A glycine, the one amino acid without a side chain, lay between a glutamine and a leucine in the largely helical binding site of our target, phage tail protein E. Every verdict on binding here came from a predicted rating of the interface, and the structures too were computed rather than measured.

The target's sequence was: MSVNPAQQIKQDLGVQTIVTLKYPVRLATGETLQKVTVRRPKVGDLRAVMHIENEAEQGLMLVSRVTGLVPEDLDELDLKDLEALQATFRTEEEAV

The starting design, a 63-residue minibinder, was: SSPYEIKLEKIMLRFLYFLRSGGKVSKEIRRKIADEVVKEKEEKGLSYDEMRELALKRLEEAQ

Predicted complex (target, then binder):
Amino acid sequence: MSVNPAQQIKQDLGVQTIVTLKYPVRLATGETLQKVTVRRPKVGDLRAVMHIENEAEQGLMLVSRVTGLVPEDLDELDLKDLEALQATFRTEEEAV
Amino acid sequence: SSPYEIKLEKIMLRFLYFLRSGGKVSKEIRRKIADEVVKEKEEKGLSYDEMRELALKRLEEAQ
């Protein structure tokens, strides 16, 4: 599976969604992030965020896990693009 | 609907409301509405996209 090099996503054989950013981000590596791959959440993702009490941090960490983007790169996203990533979050099987 | 899916949906709706509310709706109300929307999704068999649209509608009504 081909993944944007800026994303640190472990191999995932399930359904993934690609979101094209309206406002591409210049990463610390010097690369420009234009497309983000979002995978389905797993049990480990829930376990990683269950203990976080702050709603904003909890949501950001979950997005970080399903996109593979480190928090520092998420901080550079336009709010509309962060919302677009949230909108593609899937907990159910999709018929394509 | 597994218990894991319900918890993740609540987390994501609370995050959505945090992003959209801008402080116009109290945290207590946002959480109540989010819980109600997830329950309605389960009862009506809504898709994630339909649930999210319902959530945004309910937030607008509360503002």

The binder's first helix lay across that glycine, G59, and across the target's L46, L62 and F89. Its second helix reached the target's E55, and its third met the stretch from E83 to E92. Each mutant was made by editing the current lead, the best binder so far, and was compared with it.

The first mutant, I11→N + L13→T + R20→Y, ranked far lower than the start. In helix 1, I11 had rested against the target's Q58, L13 had grazed Q86, and R20 had formed a salt bridge with E83. The mutant could not be placed reliably on the target, so the three edits could not be told apart.

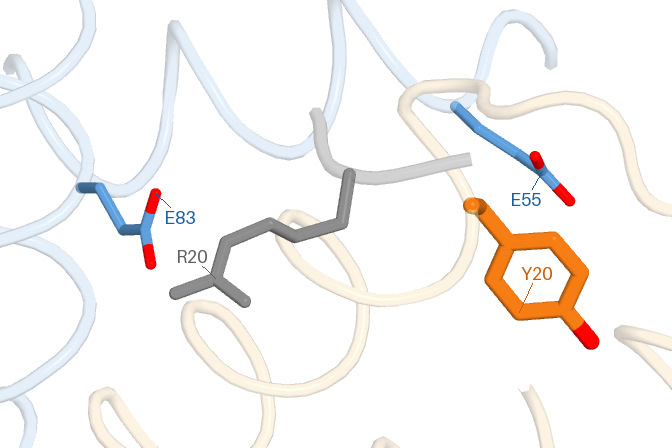
R20→Y is overlaid on the earlier design's pose near E55 and E83, with the old side chain gray, the new one orange and the target's residues blue. Each close-up shows one of several predicted models, with close polar atoms joined by dashes; the text counts only contacts that most of the models share.

R14→N + S47→H + R52→L brought a large predicted loss. The binder's R14, in helix 1, and S47, in a loop, had only brushed the target, whereas R52 in helix 3 had bonded to the target's E83 and Q86. Leucine can make neither bond, a plausible cause, though no dependable pose emerged to support it.

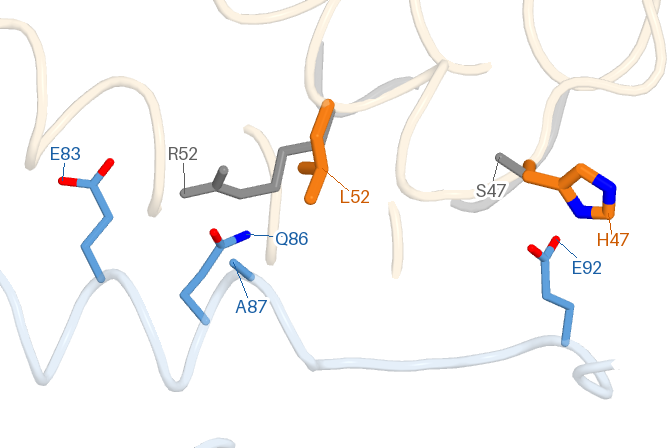
R52→L and S47→H are laid onto the earlier pose beside target residues E83, Q86, A87 and E92.

M12→L left predicted affinity about where it was. Like methionine, leucine at this helix 1 position touched the target's Q86 and F89 and kept a backbone hydrogen bond to Q86. It no longer reached the target's L62, apparently at little cost.

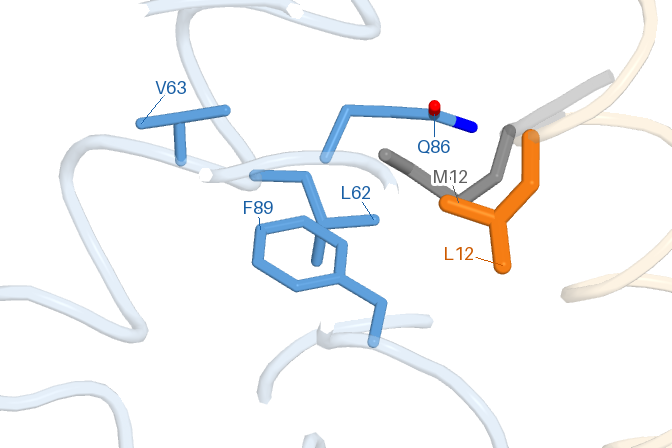
M12→L appears with the target's L62, V63, Q86 and F89.

R52→Q was predicted to impair binding severely. Arginine had made a salt bridge with the target's E83, hydrogen-bonded to Q86 and leaned on A87, while the shorter, neutral glutamine hardly reached the surface. The binder's Y48 also lost its hydrogen bonds to the target's Q86. This single edit suggested that the position needed arginine's reach, its charge, or both.

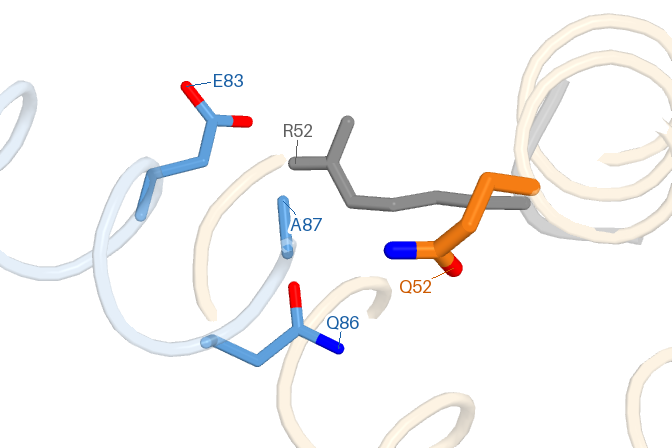
R52→Q is shown beside the target's E83, Q86 and A87.

With L8→F, the ranking hardly moved. Phenylalanine on helix 1 met the same target residues as leucine had: P41, L46, L62, F89 and T91. Two hydrogen bonds disappeared elsewhere, but this mostly nonpolar patch seemed to have room for either side chain.

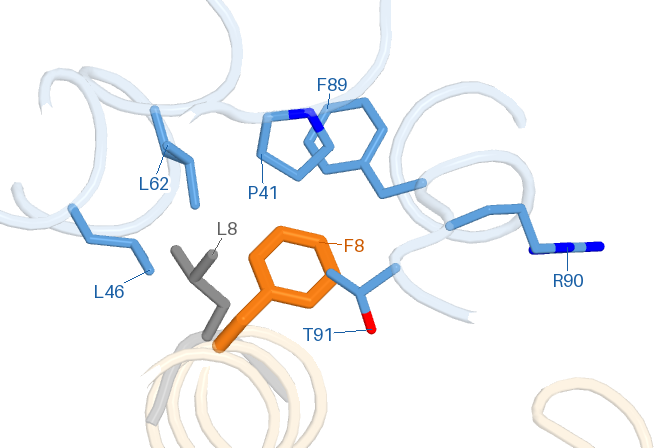
L8→F sits among the target's P41, L46, L62, F89 and T91.

K7→E gave a predicted gain and became the current lead. Lysine and glutamate at this helix 1 position both lay against the target's L46, so the contacts did not explain the result. A negative charge may have been more welcome near the target's R47, but no salt bridge appeared.

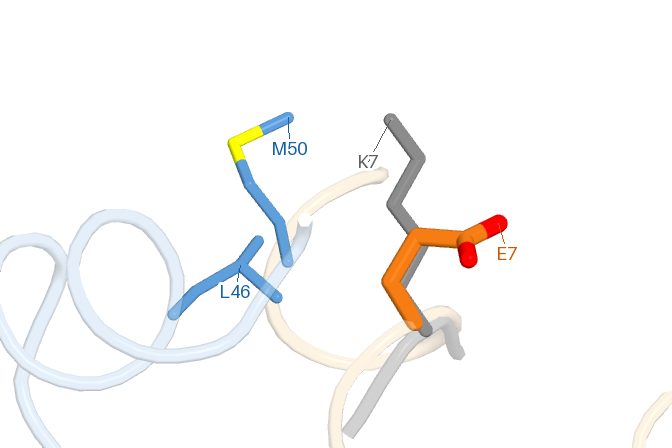
K7→E is drawn with the target's L46 and M50.

The mutant R14→Y + F15→V was predicted to bind far worse than that new lead, and its placement was uncertain. In helix 1, R14 had only skimmed the target's E55, but F15 had covered A56, G59, L60, L82 and Q86. Valine probably could not span that surface, although the tyrosine may have contributed too.

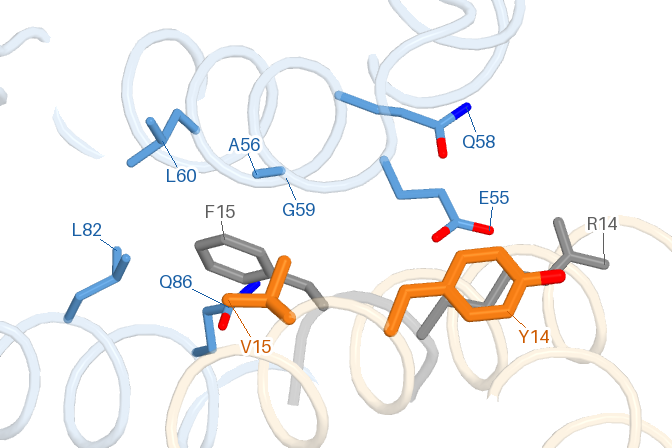
F15→V and R14→Y appear with target residues including E55, A56, G59, L60 and L82.

Predicted affinity decreased sharply with I11→L. In the current lead, isoleucine touched the target's Q58 and L62. Leucine kept only Q58, and the binder's L8 and M12 also lost touch with the target's L62. Since the two side chains are isomers, shape was the likely issue: moving the branch may have unsettled how helix 1 sat.

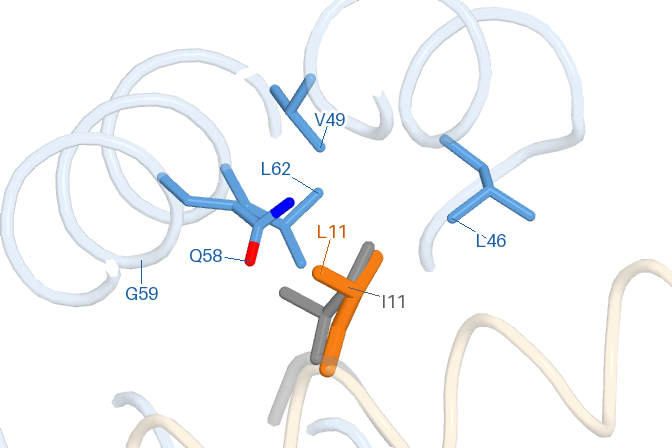
I11→L is shown among the target's L46, V49, Q58, G59 and L62.

I11→Y ranked far lower as well. No trustworthy pose showed what became of the contacts with the target's Q58 and L62. A long aromatic side chain with a polar tip may simply not have fitted the space that isoleucine had filled.

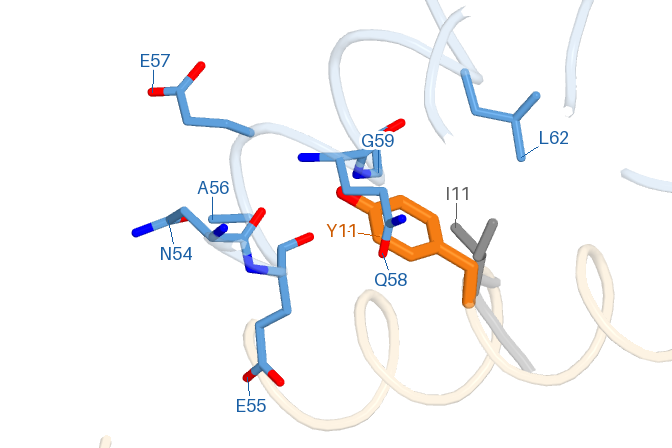
I11→Y is superimposed on the earlier pose, near target residues N54 to G59 and L62.

F18→W made no real difference to predicted binding. Both rings, farther along helix 1, rested on the target's A56. The larger one found no new partner, which suggested spare room there but little to gain from filling it.

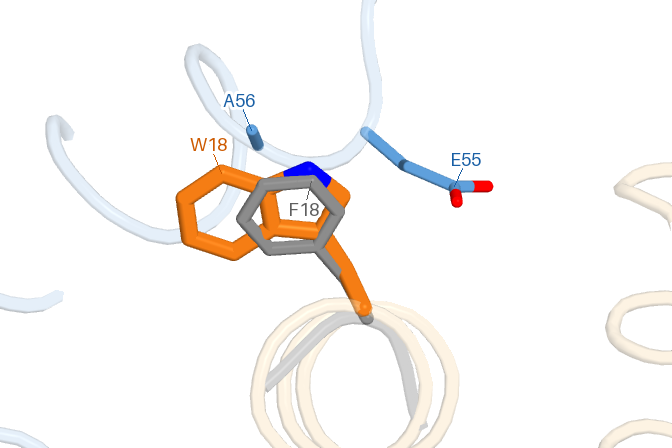
F18→W lies next to the target's E55 and A56.

For R14→N + L16→V + Y48→W, the result was a large predicted loss. In helix 1, R14 had been marginal and L16 had touched the target's Q86, while Y48 in helix 3 had lain along the target's F89, R90 and E92. Tryptophan might have crowded that loop, but with three edits and no credible pose, the cause stayed open.

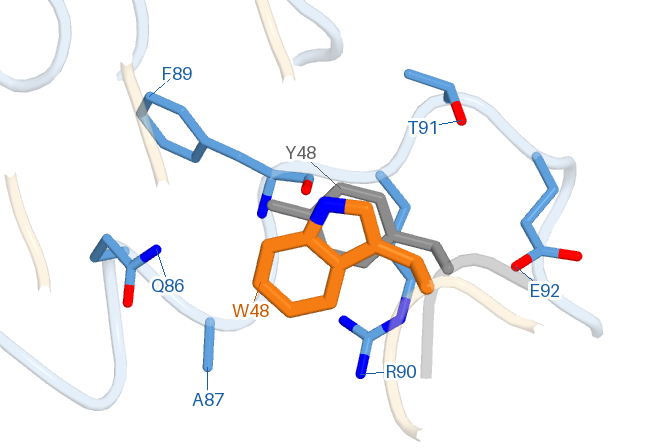
Y48→W is drawn with the target's Q86, A87 and F89 to E92.

E9→D + K27→R + Y48→E was predicted to improve binding, and all three edits joined E7 in the current lead. In helix 1, the shorter D9 gave up a hydrogen bond to the target's T91. In helix 2, where lysine had merely touched the target's E55, R27 formed salt bridges with E53 and E55 and a hydrogen bond to the backbone of E53. In helix 3, E48 lay against the target's R90 and T91 and no longer met F89. Better charge matching at both places probably outweighed the lost contacts, though no single edit could take the credit.

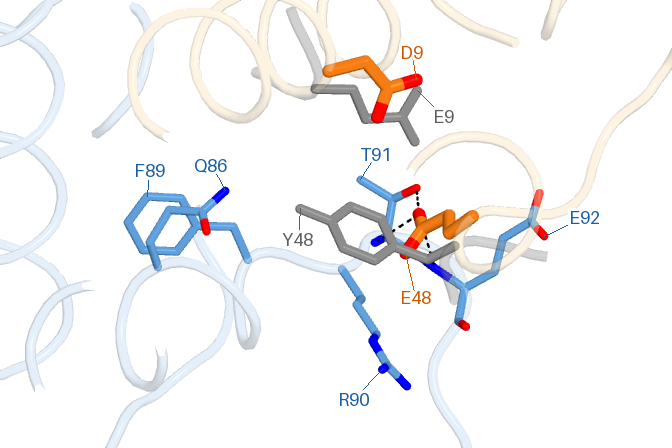
Y48→E and E9→D are shown with the target's Q86 and F89 to E92.

F18→Y + D49→T ranked about level with the current lead. Tyrosine kept the ring's contact with the target's A56, while threonine in helix 3 gave up a salt bridge with the target's R90. That bridge seemed dispensable, unless the two edits offset each other, and the pair was not kept.

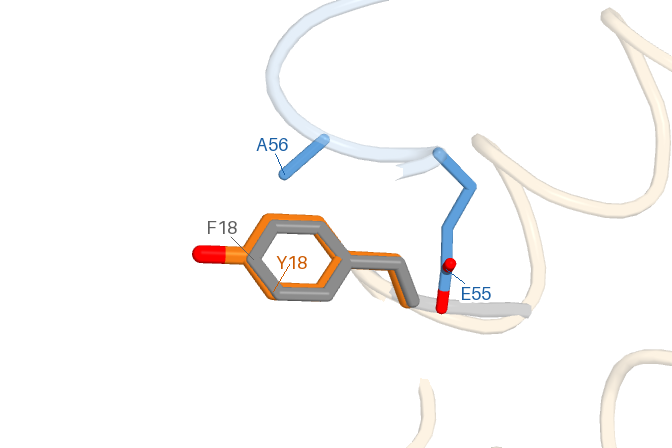
F18→Y appears beside the target's E55 and A56.

A large predicted loss followed L16→W + R52→N. Tryptophan kept leucine's contact with the target's E83 and added a hydrogen bond to it. Asparagine, however, lost arginine's bonds to the target's E83 and Q86. The earlier R52→Q result made position 52 the likelier culprit, without clearing the tryptophan.

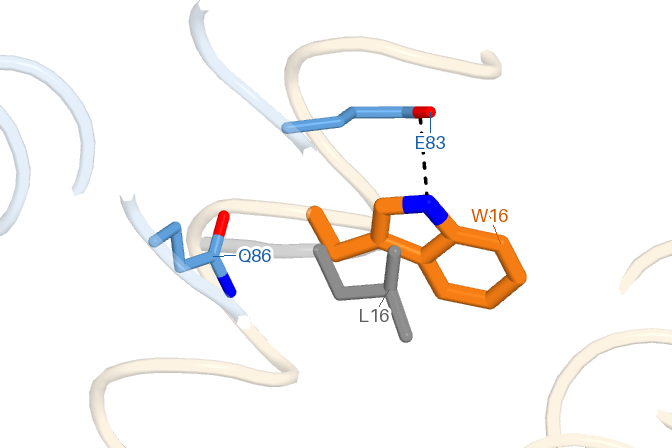
L16→W is pictured with the target's E83 and Q86.

M12→S + L19→F + E48→P was predicted to bind much worse. Serine added a hydrogen bond to the target's Q86 but left F89, and phenylalanine in helix 1 traded the target's E83 for L79 while keeping L82. Proline made only glancing contact with the target's R90 to E92. Losing the acid beside that arginine may have hurt, but the effects were inseparable.

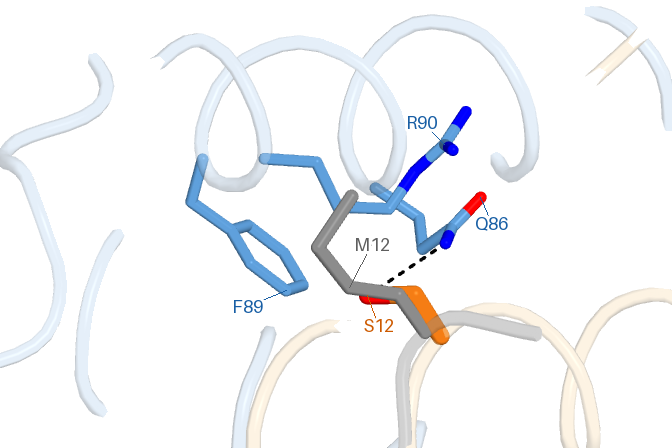
M12→S is shown near the target's Q86, F89 and R90.

With L19→K + E48→D, predicted affinity fell steeply. Lysine gained a hydrogen bond to the target's Q86 but lost leucine's nonpolar contact with L82. Aspartate, one carbon shorter than glutamate, still touched the target's R90 but no longer T91. Either a charge beside a hydrophobic patch or a shortened reach could have been responsible.

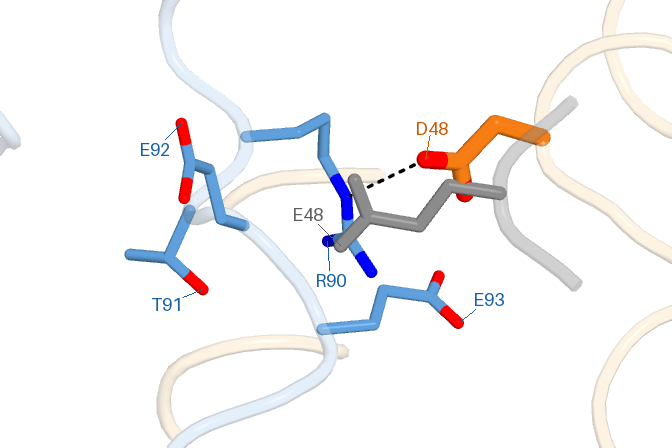
E48→D is drawn beside target residues R90 to E93.

F15→G ranked far below the current lead. The ring's contacts with the target's A56, G59, L60 and L82 vanished, as did the backbone hydrogen bond between the binder's M12 and the target's Q86. The target's own glycine presumably left a hollow that the ring had filled, and a glycine in helix 1 may also have loosened that helix.

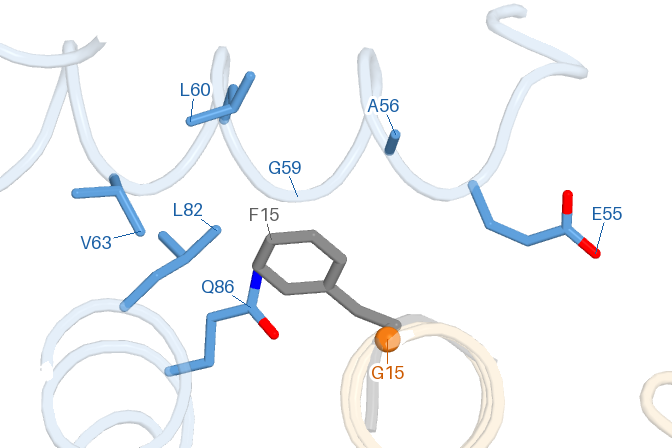
F15→G appears among target residues including A56, G59, L60, L82 and Q86.

Predicted affinity increased with M12→A + F18→Y, and both edits were carried forward. Alanine kept the backbone hydrogen bond to the target's Q86 and the contact with F89, while tyrosine stayed on A56. Elsewhere, the binder's E7, I11 and L16 picked up the target's M50, F89 and Q86, respectively. A small, helix-favoring alanine may have let helix 1 settle more snugly, but neither edit was tested alone.

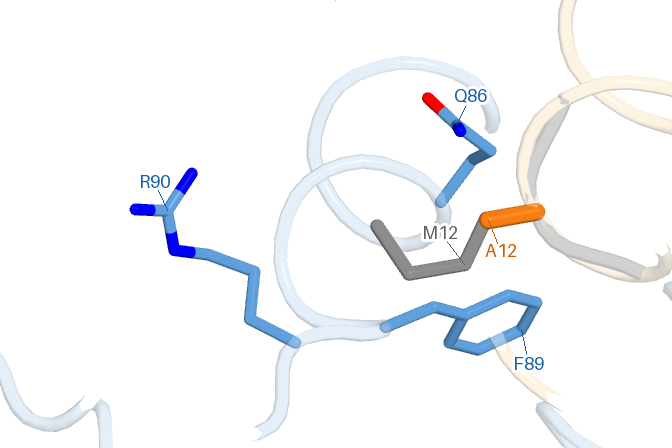
M12→A is pictured beside the target's Q86, F89 and R90.

I11→T was predicted to impair binding greatly, and it yielded no convincing pose. Isoleucine had been touching the target's Q58 and F89. Threonine branches at the same carbon but is smaller and polar, so branching alone was apparently not enough.

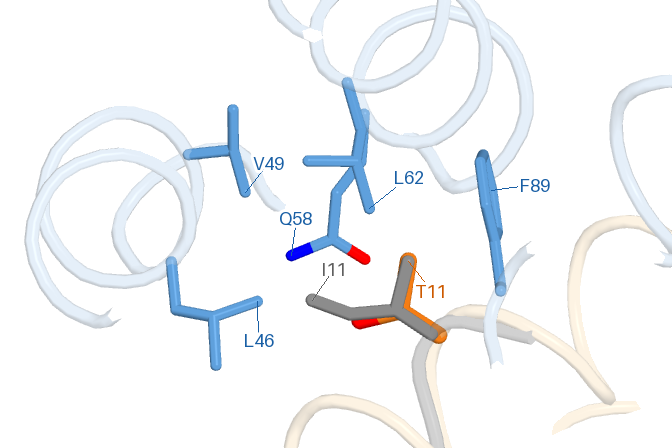
I11→T is laid over the earlier pose among the target's L46, V49, Q58, L62 and F89.

The best design overall therefore carried K7→E + E9→D + M12→A + F18→Y + K27→R + Y48→E, and it was predicted to bind far better than the start.

Its sequence was: SSPYEIELDKIALRFLYYLRSGGKVSREIRRKIADEVVKEKEEKGLSEDEMRELALKRLEEAQ

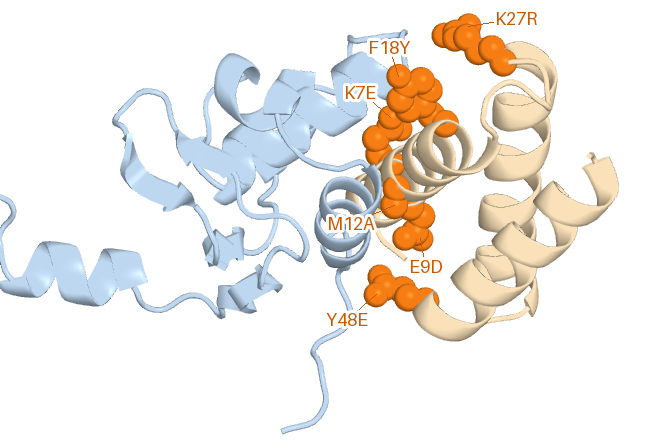
The whole final complex is shown with the target pale blue, the binder pale orange and the side chains that differ from the start as orange spheres.

So what did this target want from a binder? The predictions favored a hydrophobic face on helix 1, with isoleucine at 11 against the target's Q58 and F89, and phenylalanine at 15 over its G59. Nearby binder positions were more forgiving: 8 accepted leucine or phenylalanine, 18 accepted each aromatic tried, and 12 accepted methionine or leucine, with alanine ranking higher alongside Y18.

Around that face, the predictions favored long side chains of complementary charge. These were arginine at binder position 52 for the target's E83 and Q86, arginines at 27, 30 and 31 for its acidic E53 and E55 region, and glutamate at 48 for the loop around its R90. Of these, only position 52 was tested by itself.

The clearest things to avoid, each a large predicted loss on its own, were changing the shape or polarity of the binder's I11, removing the ring of its F15, and swapping its R52 for a shorter, neutral side chain.